Researcher: The target is a bacterial extradiol ring-cleavage dioxygenase LigAB LigA subunit domain-containing protein.

Target sequence: MPREIPAQEQSRKWFRSHLLGREVELQDLYELPQGELDLLMAETAEIRSDPENRARSHGRWCTAGYVLELARIIDTRRDN

Starting minibinder: SREEVEKVAREIYEKFKKYLPKDTRKVAEYVKEKIKKAKKEKALIYAEAFLAAYEFYFEENGNLSEEKEEELFEYAKELLKEIQ

The two are predicted to dock like this:
Amino acid sequence: MPREIPAQEQSRKWFRSHLLGREVELQDLYELPQGELDLLMAETAEIRSDPENRARSHGRWCTAGYVLELARIIDTRRDN
Amino acid sequence: SREEVEKVAREIYEKFKKYLPKDTRKVAEYVKEKIKKAKKEKALIYAEAFLAAYEFYFEENGNLSEEKEEELFEYAKELLKEIQ
Repeated sequence: MPREIPAQEQSRKWFRSHLLGREVELQDLYELPQGELDLLMAETAEIRSDPENRARSHGRWCTAGYVLELARIIDTRRDN
Repeated sequence: SREEVEKVAREIYEKFKKYLPKDTRKVAEYVKEKIKKAKKEKALIYAEAFLAAYEFYFEENGNLSEEKEEELFEYAKELLKEIQ
């Protein structure tokens, strides 16, 4: 559809967060208030902690893994 | 900034795209050497760029196997530990 979408926008992933009650795009992680970032890290870590989630949805399992690792890096940058 | 991360990630991707996905370790080792030589702030940019380079690969080439994705996540964890 959009003919002029920049490549970095096309490479974005999003994650449906039940704790935040919305879809979160990866670029939005950088601007999340710390409380929301903490909730998102807890949510994605919980998904990754239970192997049955891998069987229920490989897509959500993989996306949660990516979101968790990126959020941890962002969190570390804020703390320094 | 995200702009700096994306610049570094595109450099990594262009340099290594012919090796992906078969040799993700080669990319991780390159990034690890950059991290060892950098101050903490810059090292974190490289760690984030490692993940972003994978995202560029995914957008152009499709999904990695589950095994390769898990390897990528484990490398990201190792890179972050190297910084701390």

Modeller: All structures and binding effects here are computed predictions, untested by experiment.

Researcher: What does E55F do? The binder's Glu55, in helix 3, touches target Ser11 and hydrogen-bonds to Tyr66.

Modeller: It is predicted to strengthen binding, and this design becomes the current lead. Phe55 lies against target Arg12, Lys13, Leu26 and Tyr66. Covering their nonpolar parts probably outweighs losing the hydrogen bond and some contacts of binder Glu48 and Leu51.

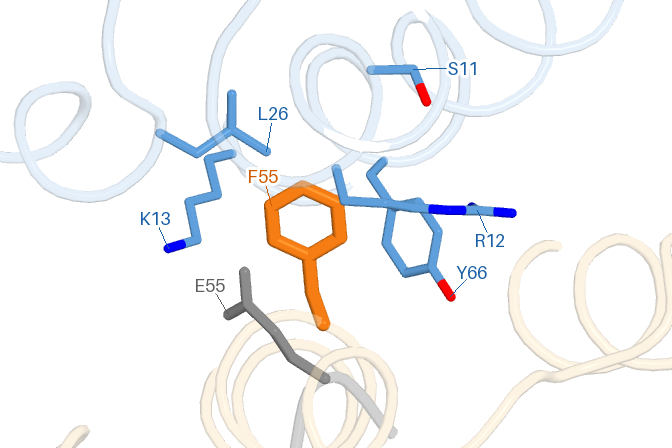
E55F, with the old side chain gray, the new one orange, and target residues including Lys13, Leu26 and Tyr66 blue. Here and below, any dashes link polar atoms that lie close in one sampled model; the text goes by what most predictions agree on, which may be fewer bonds.

Researcher: What about E48W, E70D and F73R together? On the target, our Glu48 contacts Tyr30, Ile73 and Arg77, our Glu70 contacts Arg48 and Trp61, and our Phe73 rests on Arg48, Gly65, Tyr66 and Glu69.

Modeller: That design is predicted to bind far worse. It has no reliable placement on the target, and the blame can't be divided among the mutations.

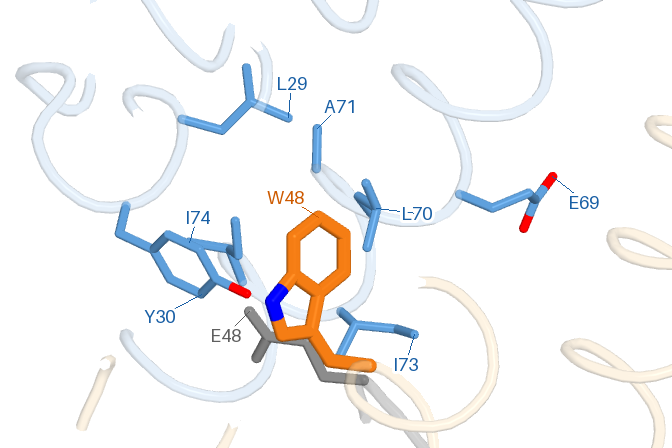
E48W, overlaid on the earlier pose, near target Tyr30, Leu70 and Ile73.

Researcher: And F73K alone, replacing that helix 4 ring beside target Gly65 and Tyr66?

Modeller: The predicted effect is strongly negative, with no dependable bound structure. Glycine leaves room on a helix for a flat ring, and a flexible, charged side chain probably fills that space poorly.

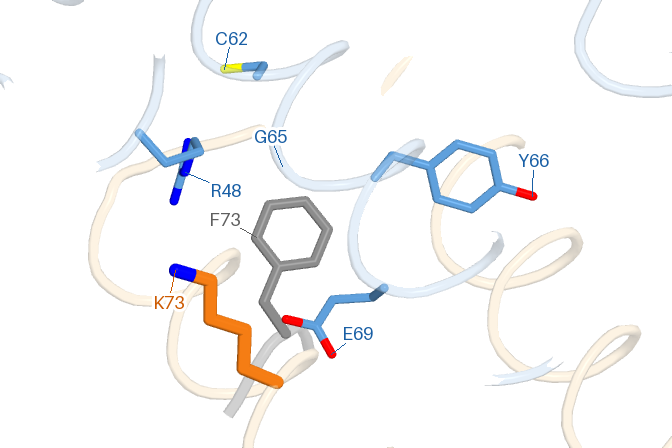
F73K beside target Arg48, Gly65, Tyr66 and Glu69.

Researcher: How does E48L fare? Binder Glu48 hydrogen-bonds to target Tyr30 and forms a salt bridge with Arg77.

Modeller: It is less likely to bind, by the model, and its position is uncertain. Leucine can pack but cannot pair with arginine, which may explain the loss.

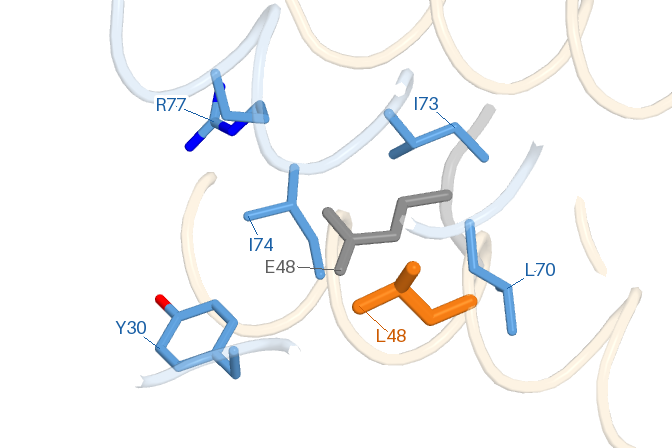
E48L near target Tyr30, Ile73 and Arg77.

Researcher: And E70L? Binder Glu70, in helix 4, pairs with target Arg48 and hydrogen-bonds to Trp61.

Modeller: This mutation is predicted to weaken binding. No clear arrangement emerges, plausibly because both interactions need a polar group that leucine lacks.

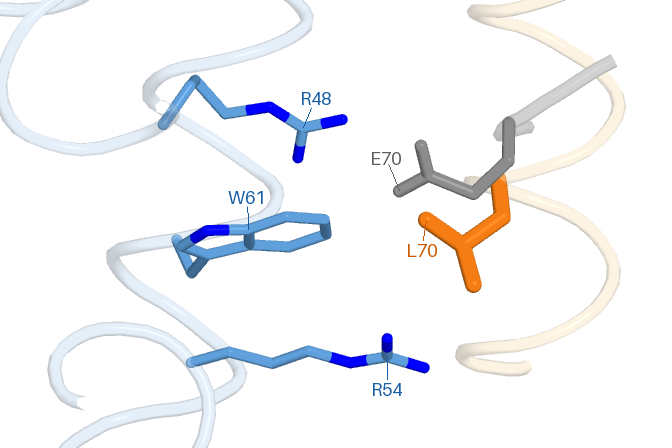
E70L with target Arg48, Arg54 and Trp61.

Researcher: What happens with F55R, where our phenylalanine meets target Arg12, Lys13, Leu26 and Tyr66?

Modeller: The design is predicted to bind worse. Its contacts are unresolved, but a positive charge probably sits badly beside target Arg12 and Lys13.

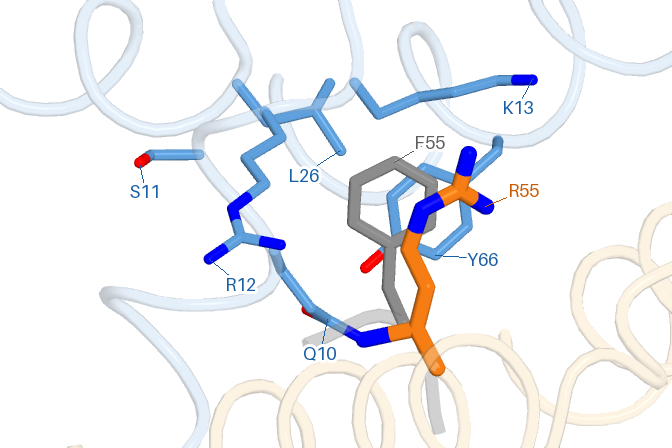
F55R among target Arg12, Lys13, Leu26 and Tyr66.

Researcher: Binder Val5, in helix 1, only grazes target Tyr30 and Arg77. What does V5S do?

Modeller: Binding becomes much less likely, by the model, with no settled complex. Such light contacts don't explain that. Valine may support the binder's own helix packing.

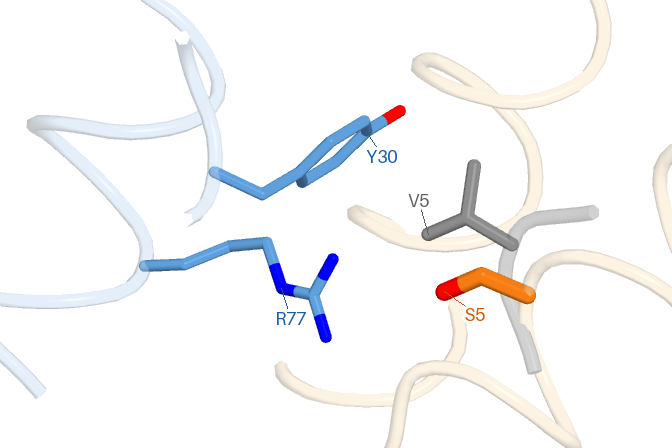
V5S near target Tyr30 and Arg77.

Researcher: And Q84Y? The binder's terminal Gln84 touches and hydrogen-bonds to target Thr76.

Modeller: The predicted effect is negative. The placement is unreliable, though tyrosine may be too bulky to reproduce glutamine's hydrogen bond.

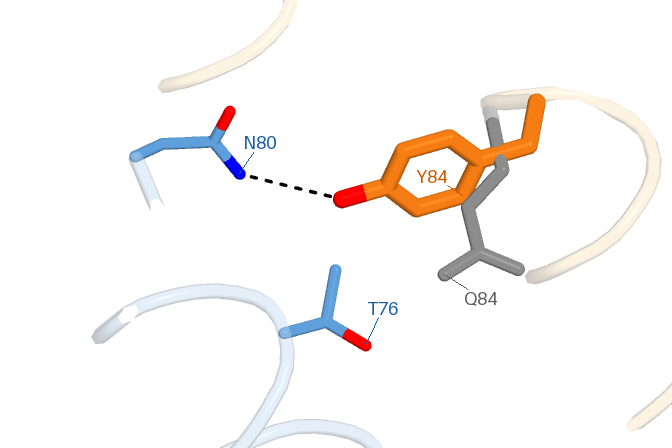
Q84Y near target Thr76 and Asn80.

Researcher: What about L51S? Binder Leu51, in helix 3, rests against target Glu69 and Leu70.

Modeller: It is predicted to weaken binding greatly, leaving no convincing fit. Small, polar serine probably leaves that patch of the target helix uncovered.

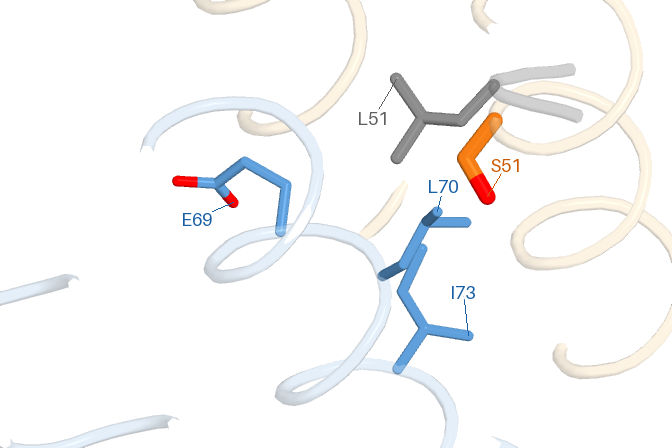
L51S, overlaid on the earlier pose, with target Glu69, Leu70 and Ile73.

Researcher: How about E48V, A52I and E66H together? Our Glu48 meets target Tyr30, Ile73 and Arg77, our Ala52 has no consistent target contact, and our Glu66 pairs with target Arg54 and hydrogen-bonds to His58.

Modeller: This combination is predicted to bind much worse and cannot be placed reliably. Lost salt bridges or crowding by isoleucine could contribute, but no mutation is isolated.

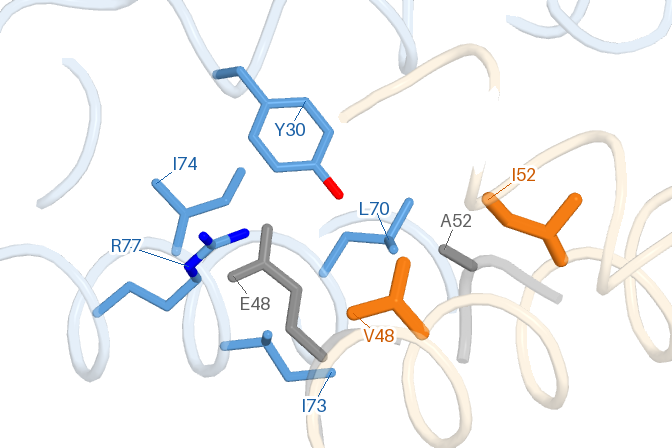
E48V and A52I near target Tyr30, Leu70 and Arg77.

Researcher: And Q84A, shortening the glutamine that reaches target Thr76?

Modeller: By the model, it is less likely to bind, with no trustworthy geometry. Since both larger and smaller replacements lose ground, glutamine's reach and polar tip probably matter.

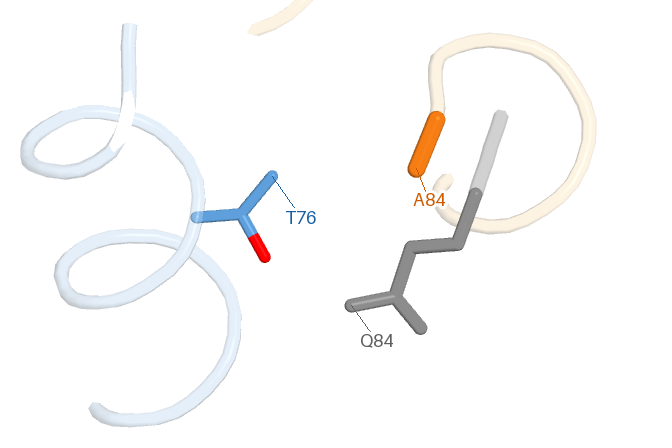
Q84A beside target Thr76.

Researcher: What does E69R do? The binder's Glu69, in helix 4, forms a salt bridge with target Arg12 and touches Cys62.

Modeller: The predicted effect is large and negative. No firm complex results, perhaps because attraction to target Arg12 turns into repulsion. The current lead still carries only E55F.

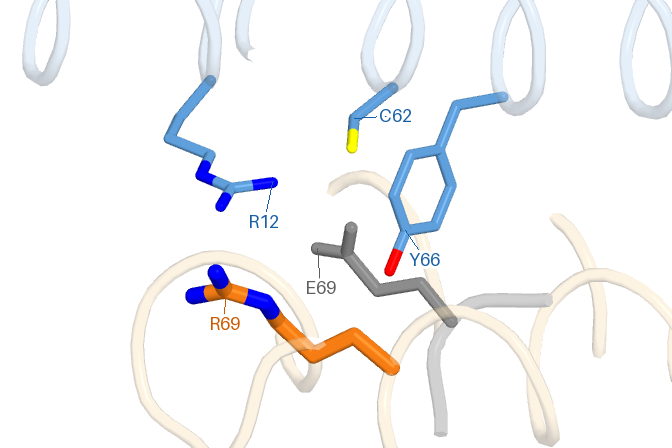
E69R, overlaid on the earlier pose, with target Arg12, Cys62 and Tyr66.

Researcher: And F58H? Binder Phe58, in helix 3, makes no consistent contact with the target.

Modeller: This design is predicted to bind better and becomes the current lead. The histidine touches target Arg12 and hydrogen-bonds to Tyr66, a bond phenylalanine's ring cannot make and a likely source of the gain. Elsewhere, binder Arg2 pairs with target Asp28 and binder Ala76 meets target Glu69, while binder Glu48 loses target Tyr30.

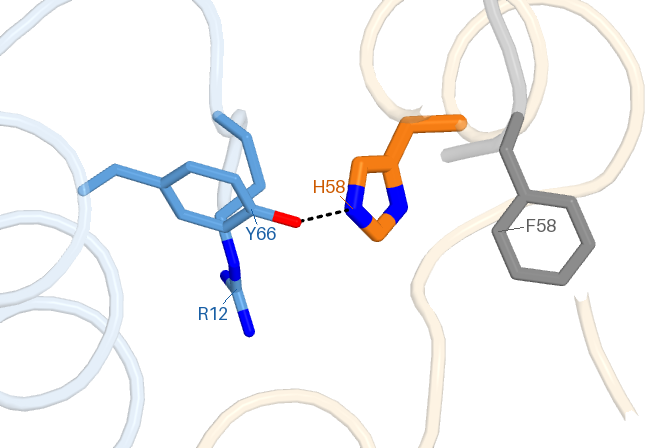
F58H, with the old binder overlaid on the new pose, beside target Arg12 and Tyr66.

Researcher: What about L44K? Our Leu44, in helix 3, lies against target Thr76 and Arg77.

Modeller: It is far less likely to bind, by the model. Its contacts are uncertain, but swapping nonpolar packing for a positive charge beside target Arg77 is probably costly.

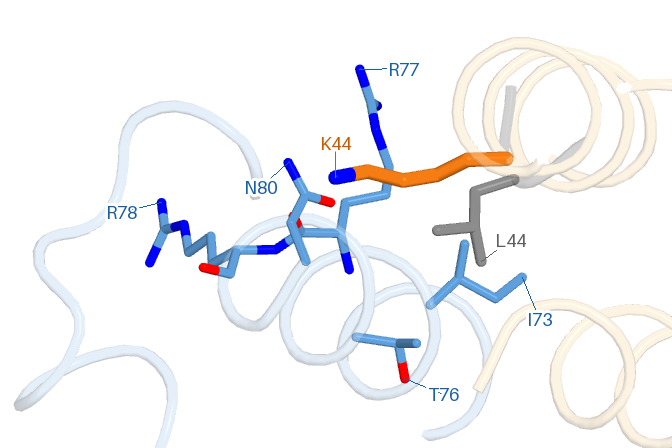
L44K, overlaid on the earlier pose, near target Thr76, Arg77 and Arg78.

Researcher: And R2F, I45T and K77R together? Our Arg2 hydrogen-bonds to target Gln27's backbone and pairs with Asp28. Our Ile45 brushes target Arg77, and our Lys77 touches target Glu69, near the like-charged Arg72.

Modeller: Together they are predicted to strengthen binding, so all three join the current lead. Binder Phe2 covers target Leu26, Gln27 and Tyr30, and binder Thr45 hydrogen-bonds to target Arg77. Binder Arg77 forms a salt bridge with target Glu69, though still near Arg72. Target Tyr30 also picks up binder Val5 and Glu48, while some contacts with target Arg12 and Thr76 disappear. Both packing and polar pairing could help, so no single mutation gets the credit.

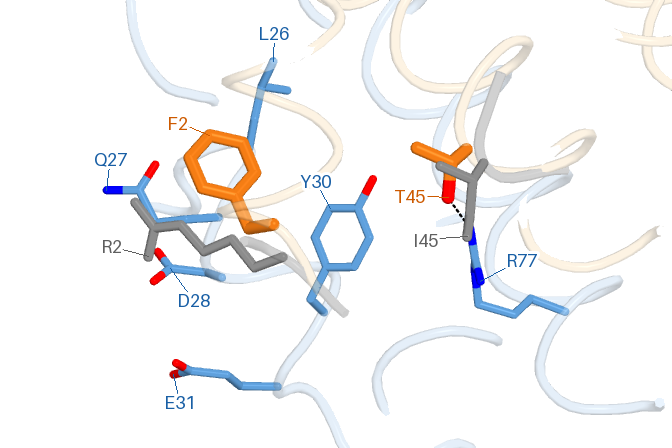
R2F and I45T with target Leu26, Gln27, Tyr30 and Arg77.

Researcher: What does L20M do? Binder Leu20, in helix 1, has no regular target partner.

Modeller: Predicted binding is essentially unchanged, and the current lead keeps leucine. Binder Asn63 loses contact with target Cys62, but methionine stays off the interface too, which probably explains the neutral result.

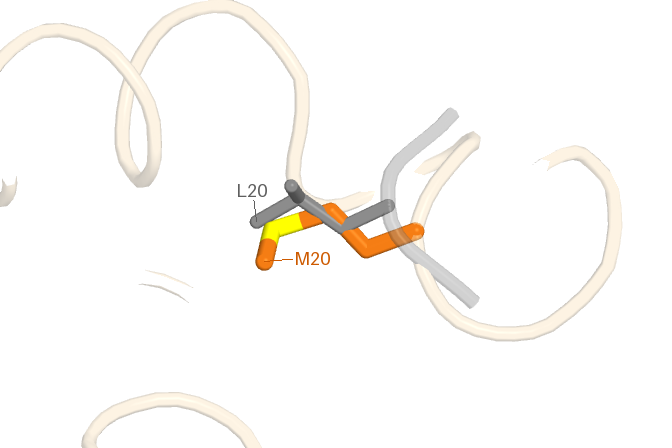
L20M, with no target residue close enough to show.

Researcher: And L51M, at the leucine touching target Glu69 and Leu70?

Modeller: That design is predicted to bind worse. Methionine keeps those neighbors and adds target Tyr66, while binder Ala47 reaches target Ile73, so the contacts don't explain it. Taken with L51S, it suggests that leucine's branched, nonpolar shape suits this spot.

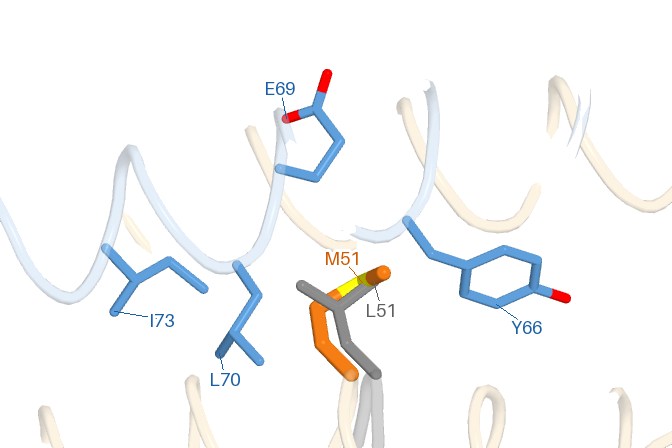
L51M among target Tyr66, Glu69, Leu70 and Ile73.

Researcher: How does N63P fare? Asn63, in a binder loop, hydrogen-bonds to target His58 and touches both it and Cys62.

Modeller: The predicted effect is positive, and the mutation joins the current lead. Proline keeps only the packing against target His58, so its contacts don't account for the gain. It may stiffen the loop in a suitable shape.

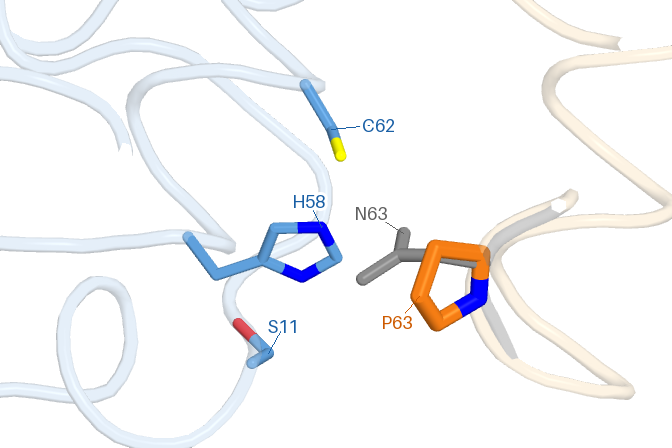
N63P near target Ser11, His58 and Cys62.

Researcher: Which design comes out best overall?

Modeller: The one carrying R2F, I45T, E55F, F58H, N63P and K77R. It is predicted to bind far better than the starting design, with a confidently modeled interface.

Its sequence: SFEEVEKVAREIYEKFKKYLPKDTRKVAEYVKEKIKKAKKEKALTYAEAFLAAYFFYHEENGPLSEEKEEELFEYARELLKEIQ

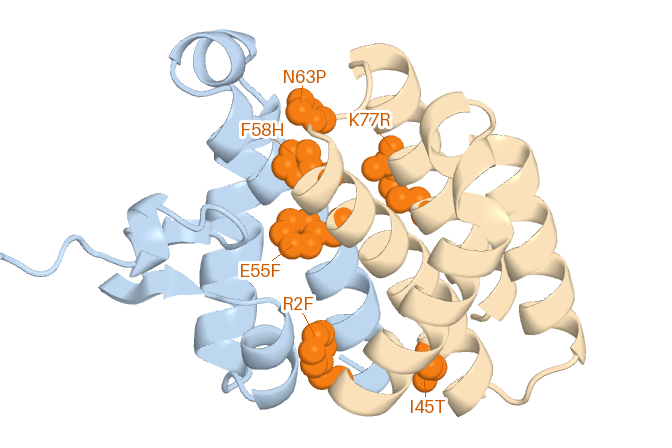
The final complex, with the target pale blue, the binder pale orange, and side chains changed from the start as orange spheres.

Researcher: What does this target want from a binder?

Modeller: The predictions favor nonpolar side chains at the center: binder Phe73 over target Gly65 and Tyr66, binder Leu51 against target Glu69 and Leu70, and binder Phe55 by target Trp14, Leu26 and Tyr66. Binder Leu44 and Val5 extend the packing to target Arg77 and Tyr30, respectively.

Around them, the predictions favor acids facing the target's arginines. In the final model, binder Glu48, Glu66 and Glu69 pair with target Arg77, Arg54 and Arg48, respectively. Binder Glu70 is preferred to leucine, although it isn't among the final contacts. The model also favors histidine at binder position 58 beside target Tyr66, proline at 63, and glutamine at 84 beside target Thr76. Binder Phe2, Thr45 and Arg77 are supported only as a group.

The predictions argue against positive charges at binder positions 44, 55, 69 and 73, serine at 5 or 51, and leucine at 48 or 70. Even methionine at 51 is disfavored, so touching more of the target does not guarantee better predicted binding.